# Reading a minibinder interface, step by step

The target is a cation transporter, possibly a single domain of it.

Target sequence: MLENFFRTTYLIFNQIKVVHSIPGRLRLFVPNLSNVPEELKKYDDEVKKFILSKKGIKSVEYSYITNKILLYYDPNLISEKEILEWMNKVWKTVINHPELYQNKSLKEIEDNLEVFYDLIKKL

Starting binder: SEAIKQWLRRMKATVGFMRAPLDAVARRFGETPDMRRVRRLFDDTLRLADRGIAGSEAGYDAADGKFSQAFNLFRAIVEEAERQ

Predicted complex (target, then binder):
């Protein structure tokens, strides 16, 4: 009963927001990005490779200090709306599968990465 | 950005809505140190959200953190109370 309220409220307040946008350049705010466990930050290169695999995205940088993503893209290949929809789906997938990382050792999280990547690739 | 201001206004409204559930839990299970911490975190959220609505990036980043801490702590209190 209250569990559905807590879960729904959490999802609403963790959606990615546009800070600034011009064609080809997005600055985004990711609520609670700084709360990513320190152990997972070593996978930043893999995370960036995944984001860059989306056709039309040219470069990405993000900061766990400012909770911001700076993203450059080709507006002829992908729109701002498409980028936001895709990134929110990815973030929602992470949030909806806490069993892959919550209360897990780093080794257990590493063993679950293939499952996690398979879930995200379907996006 | 207007999207962020709207998000913060919704956050403030949610904090206001939480006062009745917080009071109800405190009446039934006591004003514990954890409950006092939840209240302080939500009070901080309101102050920081106002700074964020006024344009402060540090304000809305901090409001986000305080809201999440308060929300998760209160959820944990309610879940423990429902188990016993």
């Amino acid at each position: 009963m209250l569990e559905n309220f807590f879960r729904t409220t959490y999802l609403i307040f963790n959606q990615i927001k546009v800070v600034h946008s011009i064609p080809g350049r997005l600055r985004l705010f990711v609520p609670n990005l700084s709360n990513v466990p320190e152990e997972l930050k070593k996978y930043d290169d893999e995370v960036k490779k995944f984001i860059l695999s989306k056709k039309g995205i040219k470069s990405v940088e993000y900061s766990y200090i400012t909770n911001k993503i700076l993203l450059y893209y080709d507006p002829n290949l992908i729109s701002e709306k498409e980028i936001l929809e895709w990134m929110n789906k990815v973030w929602k997938t992470v949030i909806n599968h806490p069993e892959l990382y919550q209360n897990k050792s780093l080794k257990e999280i590493e063993d679950n990465l293939e499952v996690f990547y398979d879930l995200i690739k379907k996006l | 950005s207007e999207a962020i201001k709207q998000w913060l206004r919704r956050m403030k409204a949610t904090v206001g809505f939480m006062r009745a559930p917080l009071d109800a839990v405190a009446r039934r299970f006591g004003e514990t140190p954890d409950m006092r911490r939840v209240r302080r975190l939500f009070d901080d959220t309101l102050r920081l959200a106002d700074r964020g609505i006024a344009g402060s990036e540090a304000g809305y980043d901090a409001a986000d953190g305080k809201f999440s801490q308060a929300f998760n702590l209160f959820r944990a209190i309610v879940e423990e109370a429902e188990r016993q």

No experiment stands behind the structures or binding outcomes here; both are computed predictions.

## Helices 1 and 3 of the binder

Step 1. Does W7S, in helix 1, improve, impair or maintain binding relative to the template, meaning the best design so far?

Prediction: It likely impairs binding, so the starting design remains the template. Serine removes a large aromatic surface, but neither design has a reliable position on the target, so no particular contact can be blamed.

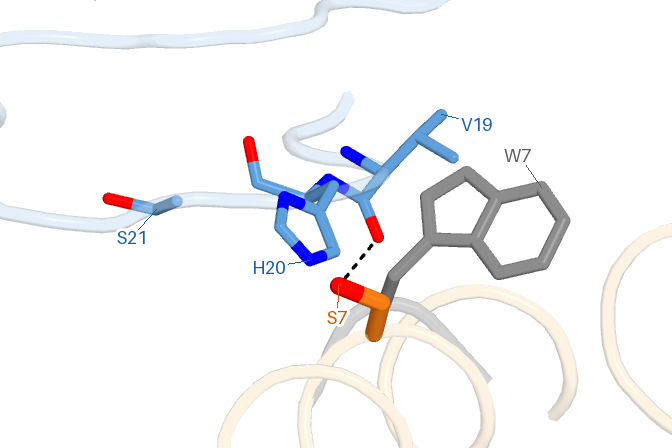
W7S near target V19, H20 and S21, with the old binder laid onto the new pose, the old side chain gray, the new one orange and target residues blue. In every panel, a dashed line is a polar contact in that particular model; the discussion ignores those that don't recur across predictions.

Step 2. How does E57D with F67L stack up against the template?

Prediction: Behind it, and both are dropped. These helix 3 mutations shorten an acid and remove an aromatic ring. Their effects cannot be separated, and the binding geometry stays uncertain.

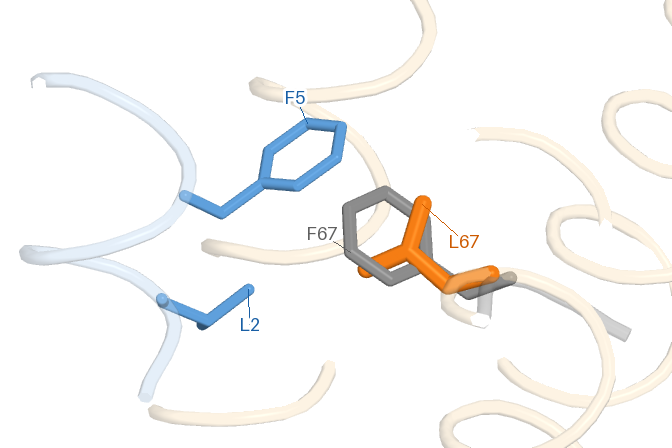
F67L near target L2 and F5, with the old binder laid onto the new pose.

Step 3. Should we expect R75M to leave binding intact, or change it?

Prediction: Change it for the worse, so arginine stays. Methionine removes a positive charge from helix 3, but there are no dependable contacts to explain the result.

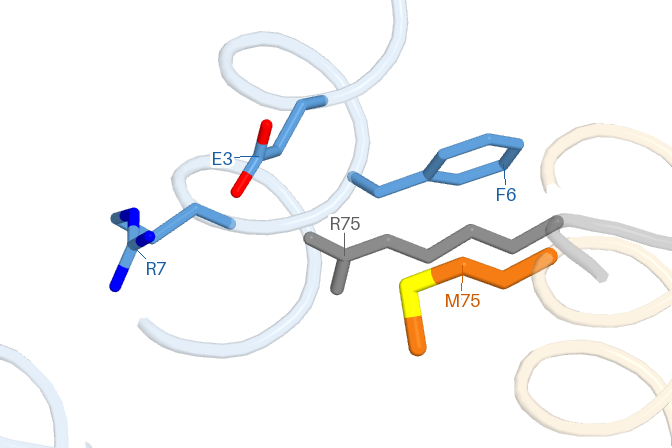
R75M with target E3, F6 and R7.

Step 4. Do D64E and S68K together weaken or strengthen the binder's grip?

Prediction: They weaken it, and neither is kept. Both put longer, charged side chains on helix 3, though what they would touch is unresolved.

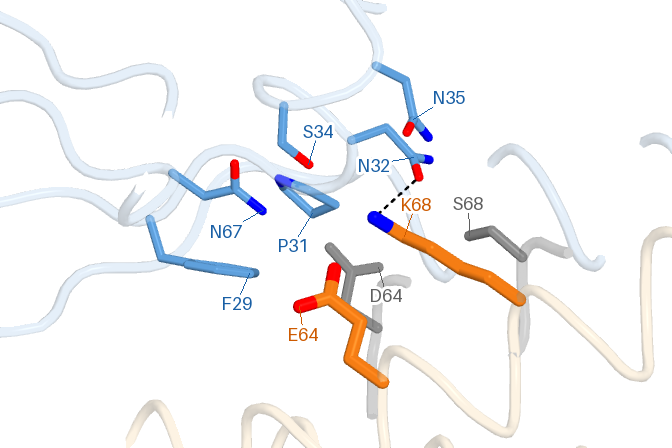
D64E and S68K with target F29, P31, N32 and nearby residues.

Step 5. Is binding preserved with M11R and F71V?

Prediction: No, it is reduced, and the template stands. Helix 1 trades a hydrophobic residue for a charged one, while helix 3 loses a ring. Losing nonpolar surface may matter, but the modelled complex is too uncertain to tell.

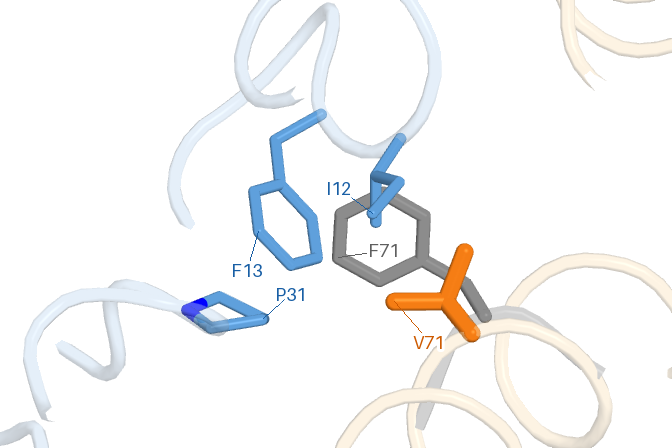
F71V near target I12, F13 and P31, with the old binder laid onto the new pose.

Step 6. Would you estimate that D61L with F71E improves, impairs or maintains binding?

Prediction: The pair likely impairs it and is set aside. Helix 3 loses an acid at one site and gains one in place of a ring at another, still without a trustworthy placement.

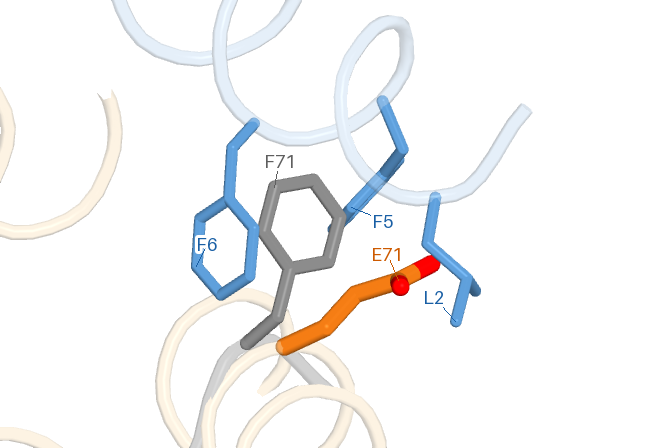
F71E near target L2, F5 and F6, with the old binder laid onto the new pose.

Step 7. How does W7Y compare with the template?

Prediction: It falls behind, and tryptophan stays. Since serine and tyrosine both fare worse, the larger ring system may be useful, although no reliable contacts confirm that here.

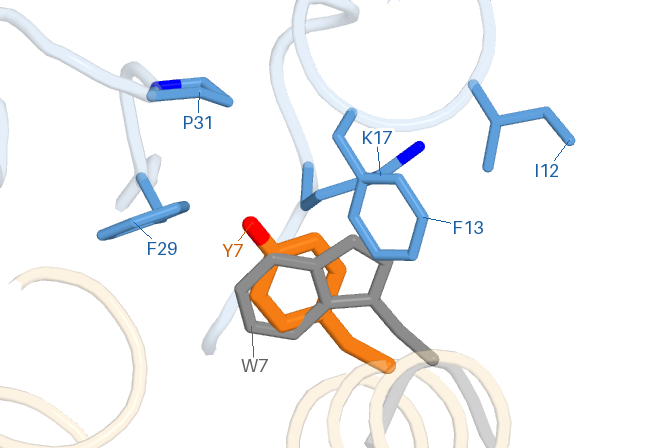
W7Y with target I12, F13, K17, F29 and P31.

## Around the target's strands and F13

Step 8. Should we expect A3D, early in helix 1, to leave binding intact, or change it?

Prediction: Change it greatly for the better, and A3D joins the template. The previously unsettled binder now has a well-defined pose. Its D3 packs against target K17, forms a salt bridge with it, and hydrogen-bonds to the backbone of target V18. Alanine's methyl group can make neither polar interaction, so the carboxylate plausibly anchors the helix to this strand.

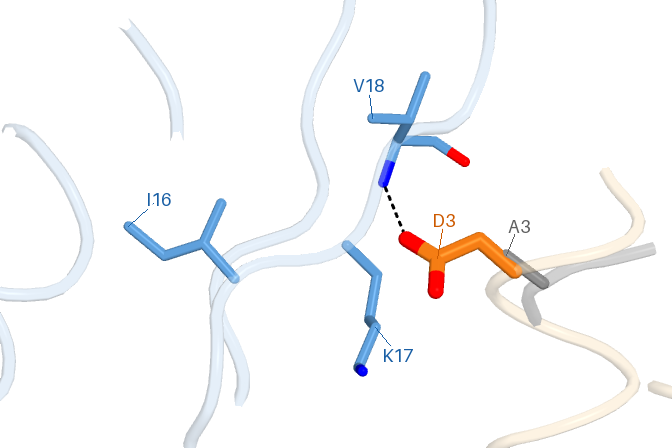
A3D with target I16, K17 and V18.

Step 9. Does Y60F, in helix 3, weaken or strengthen the grip?

Prediction: It weakens it sharply, so tyrosine stays. Binder Y60 rests against target F29 and K68, whereas the variant cannot be placed reliably. Only the hydroxyl is removed, which suggests that a polar ring tip matters beside the lysine, though the template shows no hydrogen bond from it.

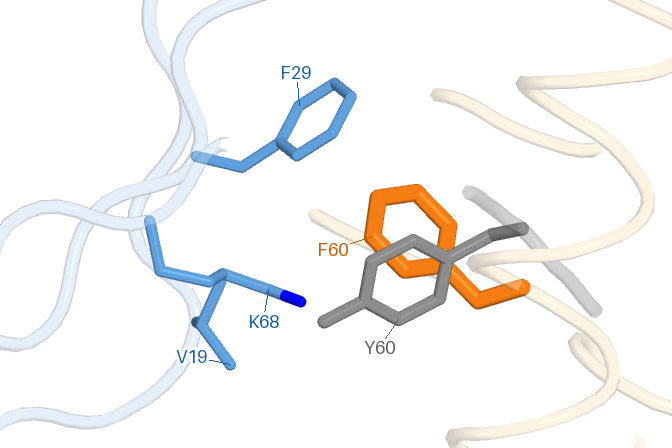
Y60F with target V19, F29 and K68.

Step 10. Is binding preserved with T14V, in helix 1?

Prediction: No, it is reduced, and threonine is retained. Both similarly shaped residues touch target F13, but binder R10 loses its contact with target I12. Replacing the hydroxyl with a methyl may subtly shift how the helix sits.

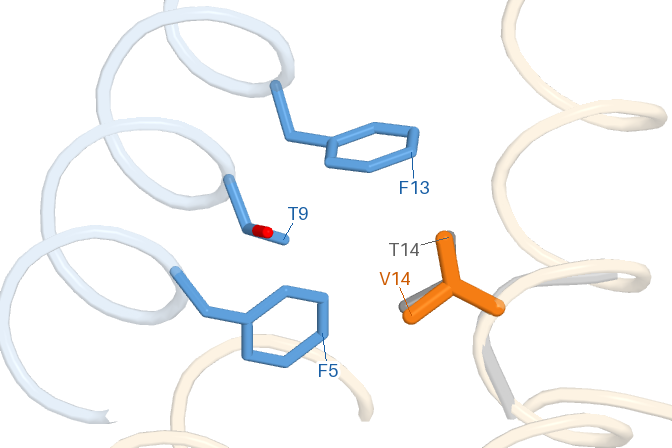
T14V with target F5, T9 and F13.

Step 11. Is I4K likely to improve, impair or maintain binding?

Prediction: It likely impairs binding severely and is discarded. Binder I4, in helix 1, lies against target V19, and with lysine the pose becomes uncertain. A flexible, charged side chain is probably a poor partner for that nonpolar strand residue.

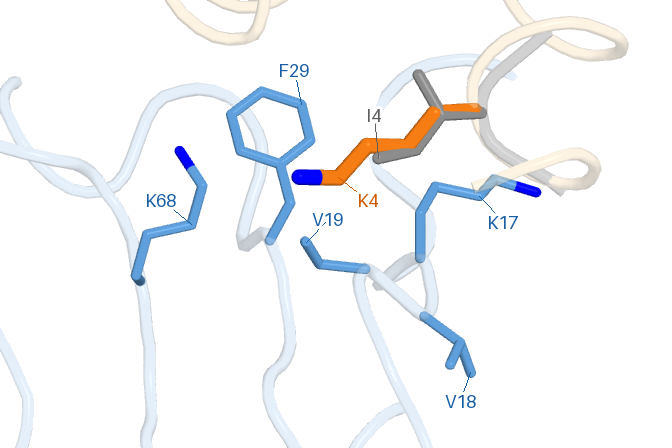
I4K near target K17, V18, V19, F29 and K68, with the variant laid onto the earlier design's pose.

## The ends of helix 3 and the middle of helix 1

Step 12. How does E82I stack up against the template?

Prediction: Roughly level, so the template is unchanged. At this end of helix 3, glutamate and isoleucine each only graze target L2, which may be why such different chemistry matters so little.

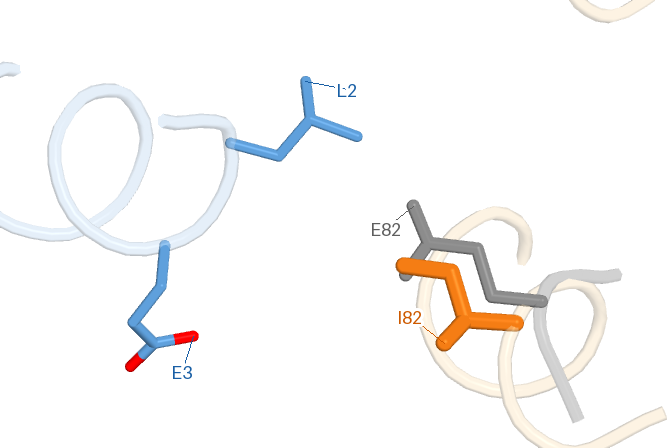
E82I with target L2 and E3.

Step 13. Should E57D on its own leave binding intact, or change it?

Prediction: Change it for the worse, and glutamate stays. At the other end of helix 3, binder E57 forms a salt bridge with target R27. Aspartate, one carbon shorter, holds no steady contact, suggesting that reach matters. The binder also loses R10's packing with target I12 and D61's salt bridge to target K68. New hydrogen bonds, from Y60 to target K68 and D61 to target N67, apparently do not compensate.

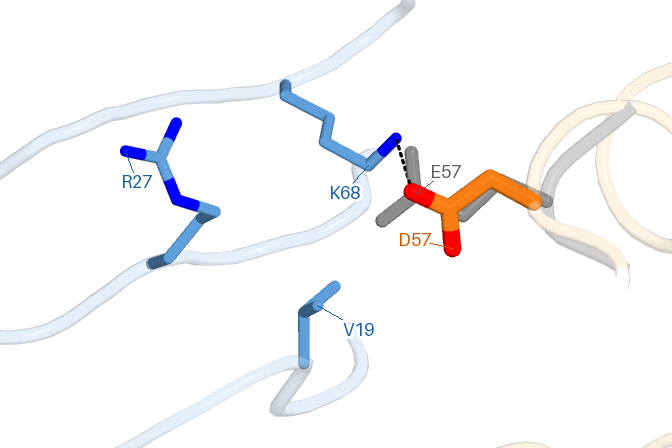
E57D with target V19, R27 and K68.

Step 14. Would you say M11Y loosens or tightens the grip?

Prediction: It loosens it greatly and is not kept. Binder M11 sits against target F13, while the tyrosine variant has no dependable pose. Flexible methionine may fit beside that ring in a way that a rigid, bulkier side chain cannot.

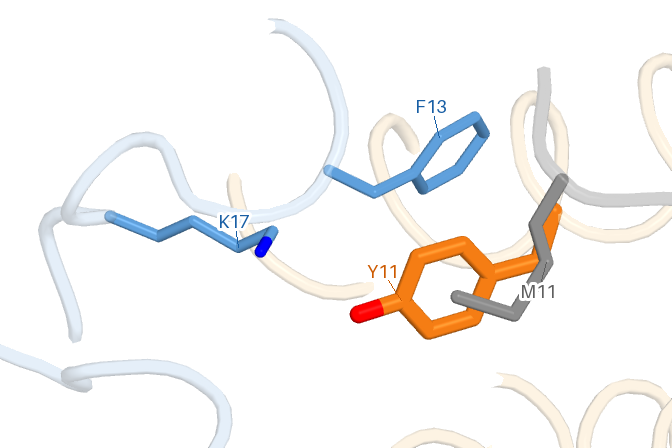
M11Y with target F13 and K17.

## The target's N32 loop and N-terminal helix

Step 15. Is binding preserved with D64A, in helix 3?

Prediction: Preserved and greatly improved, so D64A enters the template. Binder D64 touches target F29 and P31 and hydrogen-bonds to the backbone of target N32. After the mutation, A64 and its neighbour G65 both use their own backbones to bond with N32.

Binder D61 also gains packing with target F29 and a hydrogen bond to target N67 while losing its salt bridge to target K68, and binder S68 loses its bond to N32. A small, uncharged residue probably lets the helix settle against the loop without the cost of burying an acid.

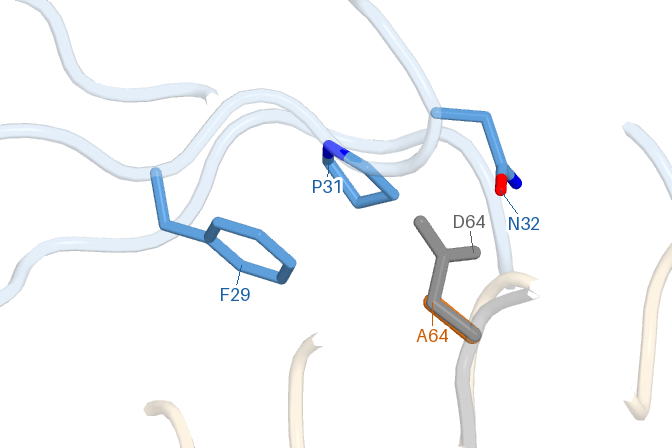
D64A with target F29, P31 and N32.

Step 16. Does T14K improve, impair or maintain binding?

Prediction: It likely impairs binding, and T14 stays. Lysine contacts target F5 instead of F13. Binder W7 gains a hydrogen bond to the backbone of target I12, and binder E57 gains packing with target K68, so added contacts need not mean a better design. Taken with T14V, this suggests a preference for a small polar residue here.

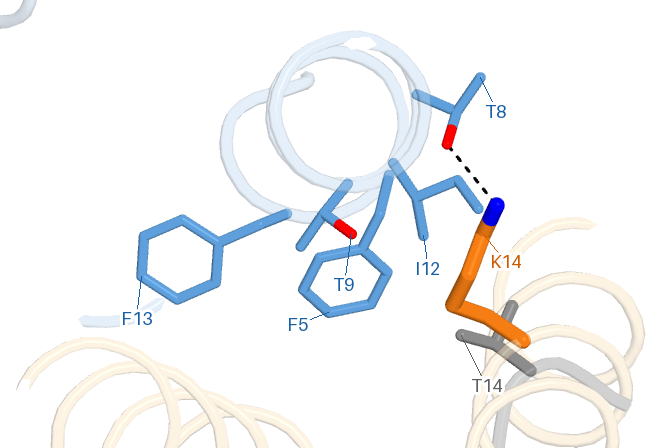
T14K with target F5, T8, T9, I12 and F13.

Step 17. Where does S68Q, in helix 3, stand against the template?

Prediction: Roughly level, and it is not carried forward. Serine only brushes target N32, while glutamine lies against target Y10 and N32 and hydrogen-bonds to target N14 and N35. The contacts do not explain the lack of gain, though such bonds often just replace bonds to water.

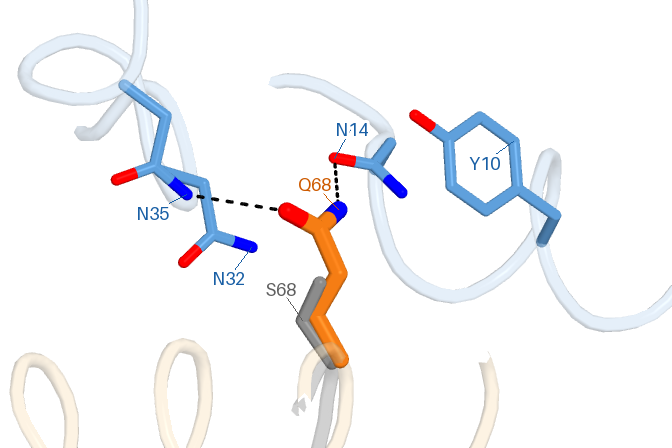
S68Q with target Y10, N14, N32 and N35.

Step 18. Should we expect F74L with R75K to leave binding intact, or change it?

Prediction: Change it for the better, and both join the template. These helix 3 positions contact target F6 before and after, and binder F71 gains a contact with target Y10. The smaller side chains may let the helices fit together better, but neither mutation can be credited alone.

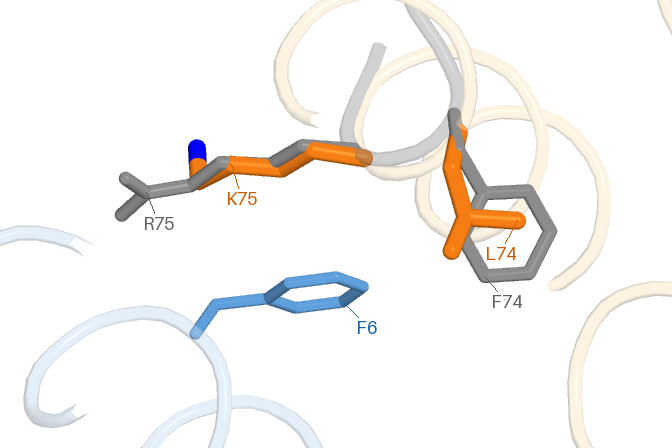
F74L and R75K with target F6.

## What this target wants from a binder

The best design carries A3D, D64A, F74L and R75K. It is predicted to bind far better than the start, with a confidently modelled interface.

Final binder: SEDIKQWLRRMKATVGFMRAPLDAVARRFGETPDMRRVRRLFDDTLRLADRGIAGSEAGYDAAAGKFSQAFNLLKAIVEEAERQ

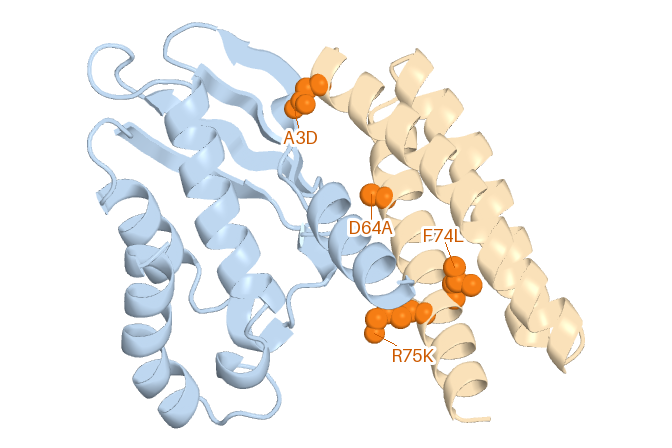
The whole final complex, with the target pale blue, the binder pale orange and side chains that differ from the start as orange spheres.

Along the target's strands, the predictions favor an acid at binder position 3 to meet target K17 and the V18 backbone, and a hydrophobic residue at 4 against target V19. They prefer tyrosine at 60, beside target F29 and K68, and the reach of glutamate at 57, which pairs with target K68 in the final model. By the target's N32 loop, they favor alanine at 64, with the binder's backbone supplying the hydrogen bonds.

The target's aromatic helix is met largely by nonpolar packing. Binder W7, R10, M11, T14 and F67 surround target F13, with tryptophan at 7, methionine at 11 and threonine at 14 preferred over the alternatives tried. Binder F71, L74, K75 and V78 cover target F6, with L74 and K75 favored as a pair. Binder F17 and M18 meet target F5, though their roles are untested.

The predictions argue against a positive charge at 4, a smaller side chain at 7, tyrosine at 11, valine or lysine at 14, a shorter acid at 57 and loss of the hydroxyl at 60. Extra polar contacts from 68 and a hydrophobic residue at 82 bring no clear predicted benefit.